# A nanobody against a cystatin-like protein

The target was a cystatin-like protein from a caecilian (Gymnophiona), or possibly one domain of it: MFSVWKISLLFMASLALTAATIPGKKDRRPLGGWTDVNVTENDSGLQKALEVAIREHNKASNDQFINVVTNVIRARRQIVAGMKYSLNVQIAKTDCRKSDSTPENCTESELSRLSQHKRCRFVVYLVPWLKKEELKQNNCD

The binder began as this nanobody: QVQLVESGGGLVQAGGSLRLSCAASGFTISNSLVYWYRQAPGKEREWVAAIDDTGSYTEYADSVKGRFTISRDNAKNTVYLQMNSLKPEDTAVYYCYVYGNNEYWGQGTQVTVSA

Co-folded model of the target and the binder:
């Protein structure tokens, strides 16, 4: 398994397979100013939002193992005083213990395919030009 | 040479109007988010308005909603801030900021609203 930084490149094919979870193919804008983000494209804000979300999730989690994002089911962005990202993702437990590893040294392994996956909903607030980042919602099944 | 230049500031009476421009040269803003910020003397820079890359979505700080309108003309590589019903508390230096493939602050333009 790859680091959080590389996840978006690996998910391009899997996003086609998750089309059933995407809102219908109509050109309807979401309520409240949320717009869909194409998860198969390199969006620097999306990548930063995913990085912040999983980092803060691992910090707050009671899980002794580092979790990584394995699939981005849906991403939306809202324009505010910066940006908000609403992320529906799958995460998986790695075999890296928080006590023994740094996130940089926790390389994805094939064991993550055997780990219990769970779905999470994150909301991340970003103002990259002011170096502000905050995980607003951290809800997992 | 890359530049992001605000213009259109000046002195105006309360209740008046100004239109600010934020013009980019040396790079293209058509795929970028654009933000207006302002800074009054002795205060922190505060957000005023934002527009997405298509121009379809805009947002405003509560203090300016209904009075200010952000818009863009991608053919002119320019973003505008129409400021109506100006108040003395709108007095500030106004900055535009471009976020996307290119990230730049403008140099600022002074707006002064007299009572």
């Amino acid at each position: 398994m790859f680091s959080v930084w590389k996840i978006s490149l690996l998910f391009m094919a899997s996003l086609a397979l998750t089309a059933a979870t995407i809102p219908g193919k109509k050109d309807r804008r979401p309520l409240g100013g949320w717009t869909d983000v194409n998860v198969t494209e390199n969006d620097s804000g999306l990548q930063k939002a995913l990085e912040v979300a999983i980092r803060e999730h691992n910090k707050a989690s009671n899980d002794q193992f580092i979790n990584v994002v394995t699939n981005v089911i849906r991403a939306r962005r809202q324009i505010v005083a910066g940006m908000k990202y609403s992320l529906n993702v799958q995460i998986a437990k790695t075999d890296c213990r928080k006590s023994d590893s740094t996130p940089e040294n926790c390389t994805e392994s094939e064991l993550s395919r055997l780990s219990q996956h769970k779905r999470c909903r994150f909301v991340v607030y970003l103002v990259p030009w002011l170096k502000k980042e905050e995980l607003k919602q951290n809800n997992c099944d | 040479q890359v530049q992001l230049v605000e213009s259109g500031g000046g002195l105006v009476q309360a209740g008046g109007s100004l239109r600010l421009s934020c013009a980019a040269s040396g790079f293209t803003i058509s795929n970028s988010l654009v933000y207006w910020y302002r800074q009054a003397p002795g205060k922190e820079r505060e957000w005023v308005a934002a527009i997405d890359d298509t121009g379809s979505y805009t947002e405003y700080a509560d203090s300016v909603k209904g009075r200010f309108t952000i818009s863009r003309d991608n053919a002119k590589n320019t973003v505008y801030l129409q400021m109506n019903s100006l108040k003395p508390e709108d007095t500030a230096v106004y900055y535009c900021y471009v976020y996307g493939n290119n990230e730049y602050w403008g140099q600022g333009t002074q707006v002064t609203v007299s009572a």

The site spanned the target's strand residues T35, R77, I79 and M83, a loop carrying A81 and G82, and a helical stretch with P128 and W129. Numbering runs sequentially along each chain, without an antibody scheme.

All structures and binding effects here were computed, and none was tested experimentally. Each design made substitutions in the reference, the best binder up to that point.

## CDR2 and its surroundings

The sequence containing D53Y, Y57W and Y97F was predicted to bind far more loosely. In the binder, D53 had grazed the target's R77, Y57 had rested on its R29 and G33, and Y97 had met its W129. No reliable pose emerged, so no single substitution could be blamed.

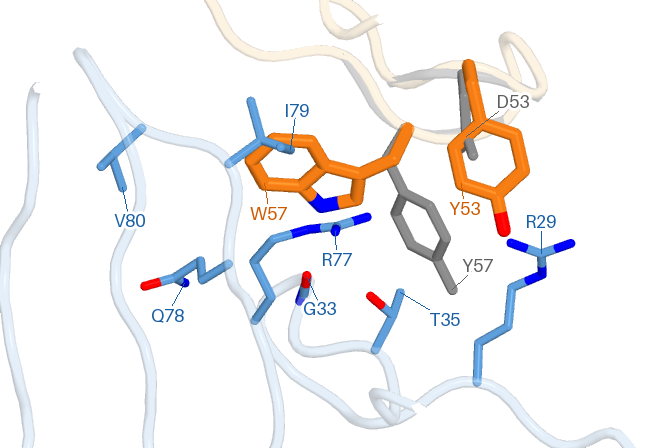
Y57W and D53Y are overlaid on the earlier pose near target R29, G33 and R77, with old side chains gray, new ones orange and target residues blue. The close-ups each come from a single predicted structure, whose polar contacts are dashed; the discussion ignores those that don't recur across predictions.

With Y57W alone in place, predicted binding fell. Again the pose was uncertain. The larger indole may have fitted poorly where tyrosine had lain against the target's R29 and G33.

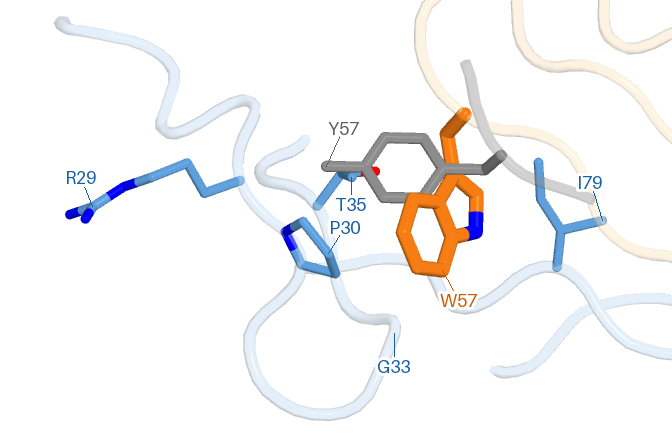
Y57W is shown with target R29, P30, G33, T35 and I79.

## The center of the site

Predicted affinity for the Y35W variant, in CDR1, went up. Tyrosine had packed against the target's G82 and W129 and hydrogen-bonded to the G82 backbone. Tryptophan kept that packing, reached target I79 and M83, and bonded to the V80 backbone instead. Its broader ring probably covered this nonpolar patch better, and the design became the reference.

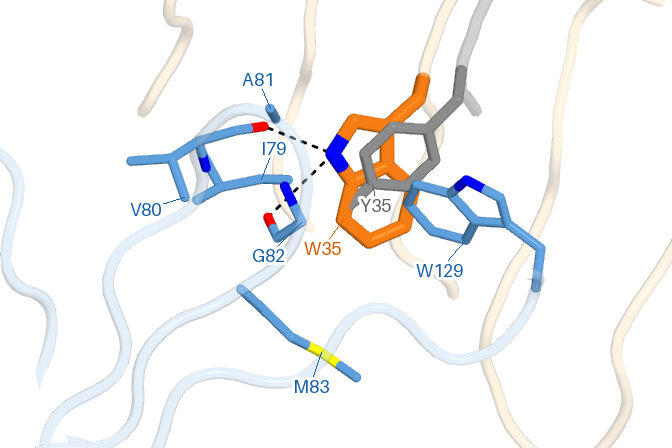
Y35W is shown with target I79 through M83 and W129.

The sequence containing Y97H, at the base of CDR3, bound more loosely in the model. Tyrosine had leaned on the target's W129, whereas the smaller, more polar histidine met P128 instead. Although binder D52 gained a salt bridge to target R29, binder D53 lost its bridge to R77 and binder Y37 its hydrogen bond to the A81 backbone.

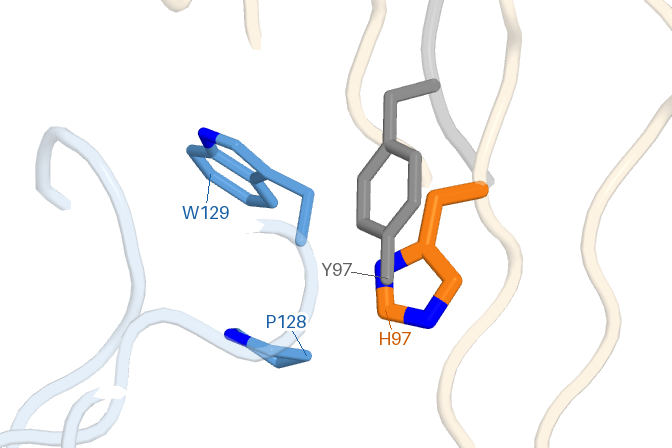
Y97H is shown with target P128 and W129.

With Y99F in CDR3, predicted binding stayed about level. Both rings packed against the target's G45, M83 and P128, suggesting that the hydroxyl added little in this pose. The reference kept its tyrosine.

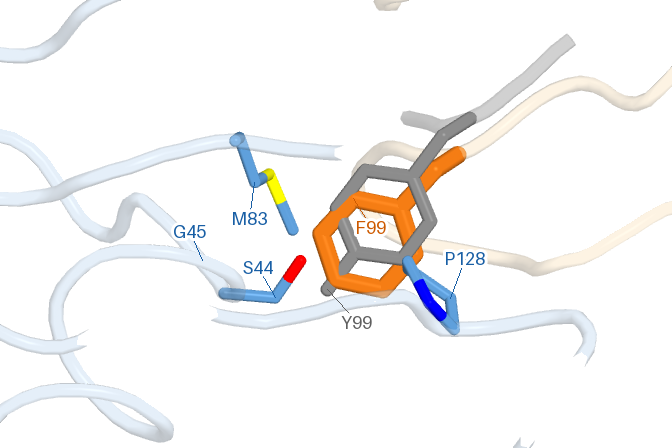
Y99F is shown with target S44, G45, M83 and P128.

Computed affinity went down for the variant combining W35F, S56G and Y57I. Phenylalanine gave up tryptophan's contact with target M83 and its bond to the V80 backbone. Isoleucine only brushed target T35, where tyrosine had covered P30 and T35. Position 56 made no lasting contact either way. Reduced coverage at 35 or 57 could have explained the decline.

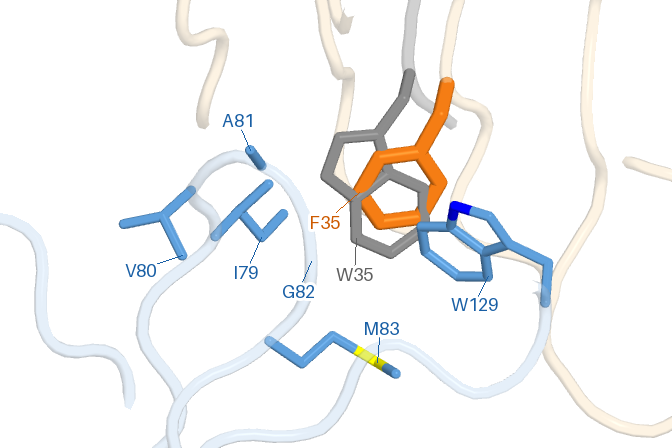
W35F is shown with target I79 through M83 and W129.

## The CDRs around the rim

The sequence containing S56Y, T58V and Y99P was expected to bind much more loosely, and it had no dependable pose. Binder S56 and T58 had made no steady contact with the target. Proline at 99 removed the ring that had covered target G45, M83 and P128 and may have distorted CDR3, making it a plausible but unproven cause.

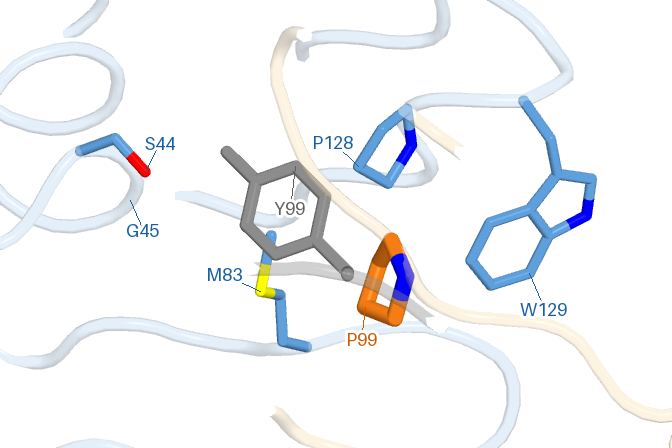
Y99P is overlaid on the earlier pose near target G45, M83 and P128.

With L33Q, Y57L and T58E in place, predicted binding fell steeply. The CDR1 leucine had packed against the target's R77 and I79, a job less suited to polar glutamine. The design also removed the ring beside target P30 and T35 and added a charge at 58. Without a credible pose, these effects could not be separated.

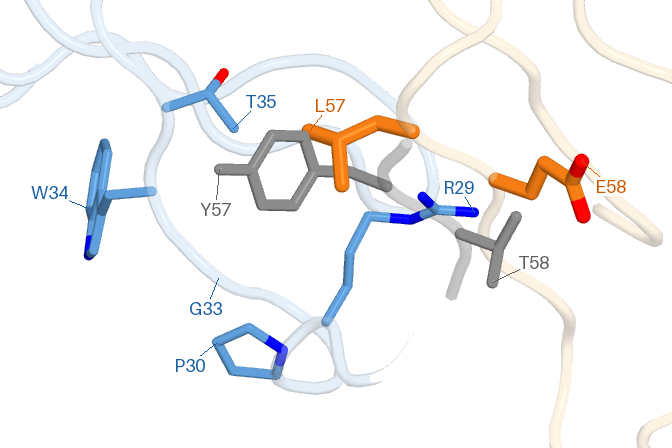
Y57L and T58E are shown with target R29, P30, G33, W34 and T35.

Predicted affinity for the variant with L33H, Y99F and G100A went far down, also with no settled pose. Y99F had been tolerated alone, so suspicion fell on its companions. Histidine put a polar ring where leucine had met target I79, and alanine may have strained CDR3 where the G100 backbone had bonded to target S44.

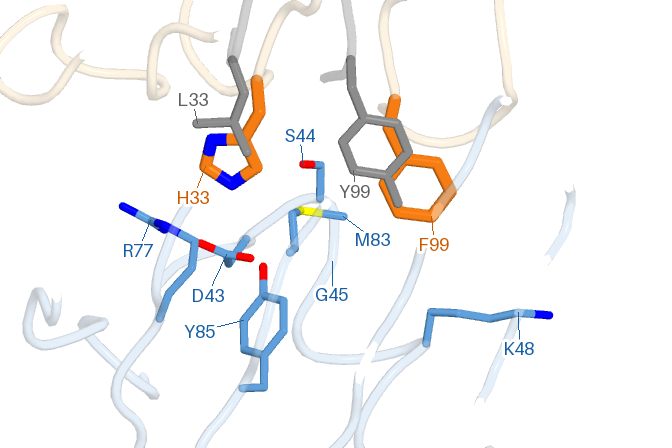
Y99F and L33H are shown with target S44, G45, R77, M83 and Y85.

The sequence containing D52N, Y57H and Y99W bound far more loosely in the model. Tryptophan kept tyrosine's partners, added target L126 and hydrogen-bonded to target Y85. But the pose shifted, histidine lost hold of target P30 and T35, and asparagine at 52 only grazed target I79. Binder D53 also lost its salt bridge to target R77. A richer local contact had not ensured a better interface.

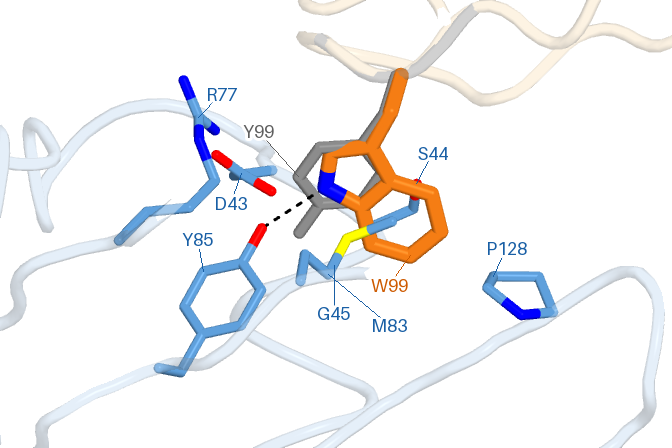
Y99W is shown near target M83, Y85 and P128, with the old binder overlaid on the new pose.

## The surface around M83 and W129

With W35F alone, computed binding fell sharply. Phenylalanine still packed against the target's I79, G82, M83 and W129, but could not donate tryptophan's hydrogen bond to the V80 backbone. Binder Y37 also lost its bond to the target's A81 backbone. In this setting, those polar anchors may have mattered.

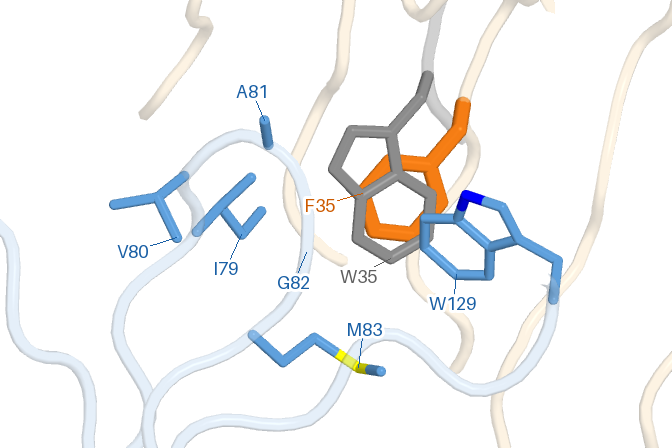
W35F is shown with target I79 through M83 and W129.

Predicted affinity for the variant with L33Y, E59P and Y99E dropped a long way, and its pose was unresolved. Tyrosine added bulk beside target R77 and I79, proline constrained a CDR2 position that had only skimmed the target, and glutamate replaced the ring on target M83 and P128 with a charge. Any of these could have contributed.

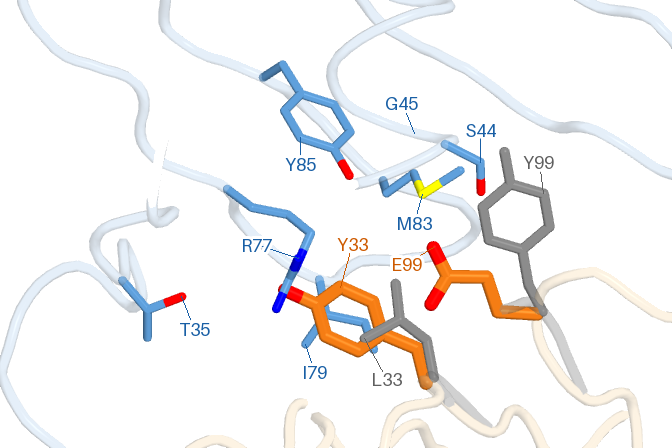
L33Y and Y99E are overlaid on the earlier pose near target R77, I79, M83 and Y85.

The sequence containing W35F, Y57I and Y97I was predicted to bind far more tightly, and it became the reference. The pose shifted. F35 packed against target G82, M83 and W129, I57 against target T35, and I97 against target W129. Binder W47 left target V80 for W129, binder E59 packed against target I79, and binder G100 gained a backbone-to-backbone bond with target S44.

The bonds to the target's V80 and A81 backbones were gone, yet the design prospered. The smaller side chains may have let the nanobody settle differently around W129, with less need for those anchors.

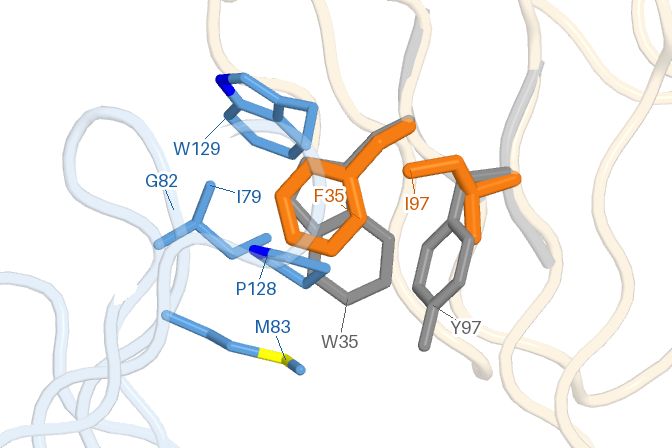
W35F and Y97I are shown near target G82, M83 and W129, with the old binder overlaid on the new pose.

With the reversion I97Y in place, predicted binding fell a great deal. Tyrosine still touched the target's W129, but the pose moved: framework residues R45 and W47 lost that tryptophan, and F35 lost target M83. This isolated isoleucine's importance alongside F35 and I57. Its compact shape probably let its neighbors close in.

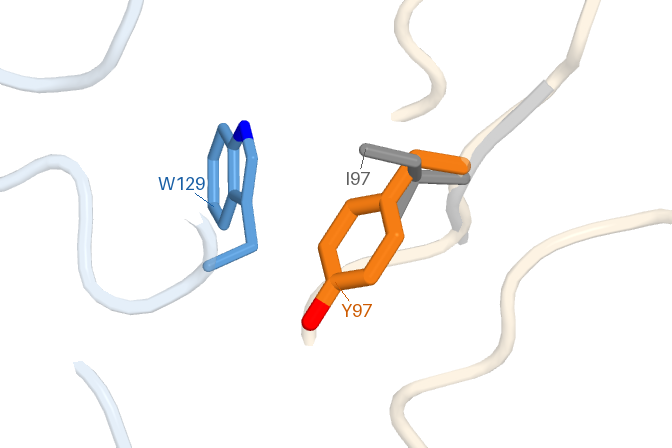
I97Y is shown with target W129, with the old binder overlaid on the new pose.

Modeled affinity for the F35Y variant went down sharply. Tyrosine kept phenylalanine's partners, added target I79 and bonded to the target's G82 backbone. However, the pose shifted, binder L33 and A50 left I79, and binder D53 came near the like-charged target E41. Accommodating the hydroxyl apparently cost more than its bond returned.

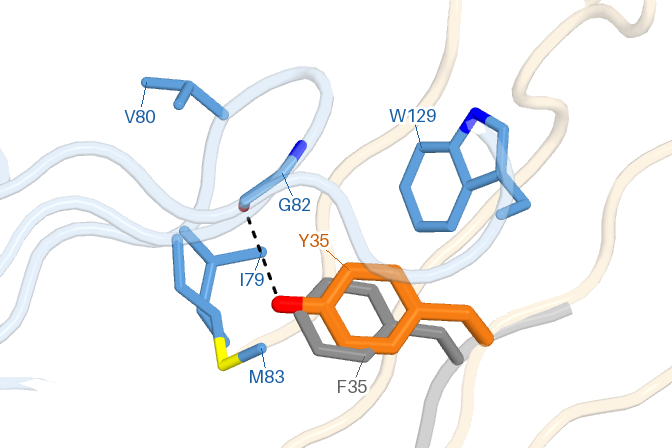
F35Y is shown with target I79, V80, G82, M83 and W129.

## The CDR3 edge

The sequence containing E103T was expected to bind more loosely. Glutamate had only grazed the target's S44, and threonine made no steady contact. Binder N101 lost its backbone hydrogen bond to target N42, so the effect may have been indirect, through the loop's shape.

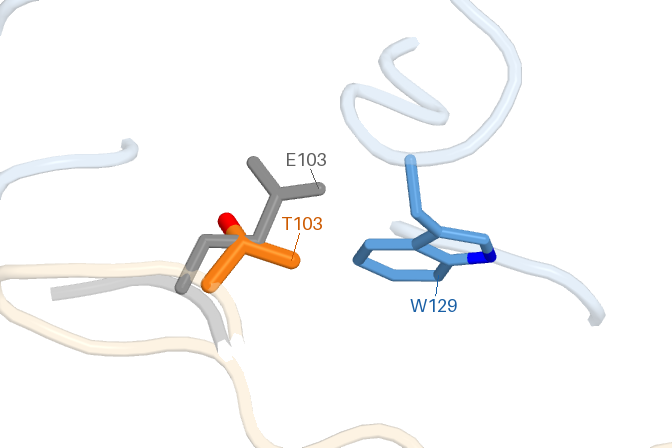
E103T is shown with target W129.

With Y99F in this reference, predicted binding fell. Phenylalanine kept target M83 and P128 and added K48 and L126, but the pose shifted, and binder G100 and N101 lost backbone bonds to target S44 and N42. The substitution had been neutral earlier, so its cost seemed to depend on how CDR3 was seated.

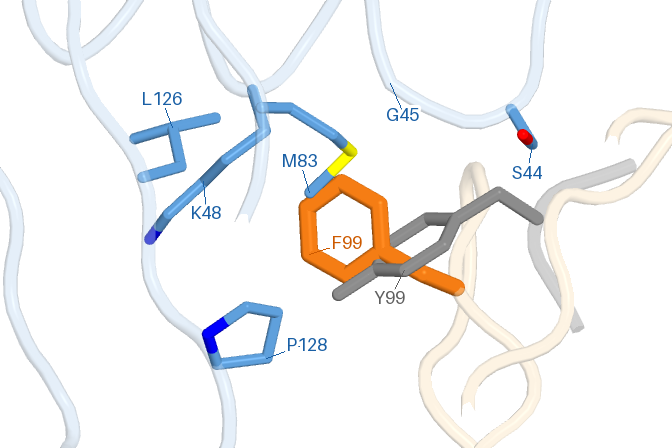
Y99F is shown with target S44, G45, K48, M83, L126 and P128.

## The whole interface

The best design carried Y35F, Y57I and Y97I relative to the start. It had a confidently modeled interface and was predicted to bind far better than the starting nanobody.

Its sequence was: QVQLVESGGGLVQAGGSLRLSCAASGFTISNSLVFWYRQAPGKEREWVAAIDDTGSITEYADSVKGRFTISRDNAKNTVYLQMNSLKPEDTAVYYCIVYGNNEYWGQGTQVTVSA

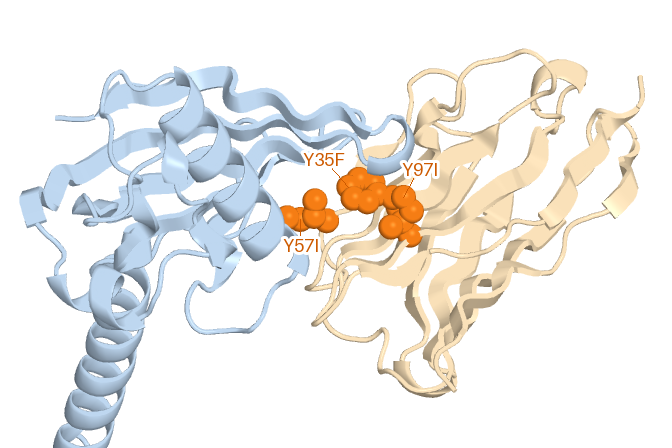
The final complex is shown with the target pale blue, the binder pale orange and side chains differing from the start as orange spheres.

The predictions favored a nonpolar enclosure for the target's W129, built from binder F35, Y37, R45, W47, I97 and W105. Compact isoleucine at 97 worked with phenylalanine at 35, whereas with tyrosine at 97, tryptophan had been preferred at 35. These positions were best chosen together.

Around that core, the favored binder laid Y99 on target M83 and P128, and L33, A50 and E59 on target I79. Binder D53 paired with target R77, though it also sat near the like-charged D43. Binder I57 met target T35, but its own contribution was never isolated. Binder residues 100 to 102 made backbone hydrogen bonds to target S44 and N42.

In this arrangement, the predictions argued against tyrosine at 35 or 97, phenylalanine at 99 and threonine at 103. Tryptophan at 57 fared poorly in the starting binder, while polar residues at 33 and proline or glutamate at 99 were suspect only from combined substitutions. Above all, the models discouraged gaining a local contact at the expense of the fit around W129 and along CDR3.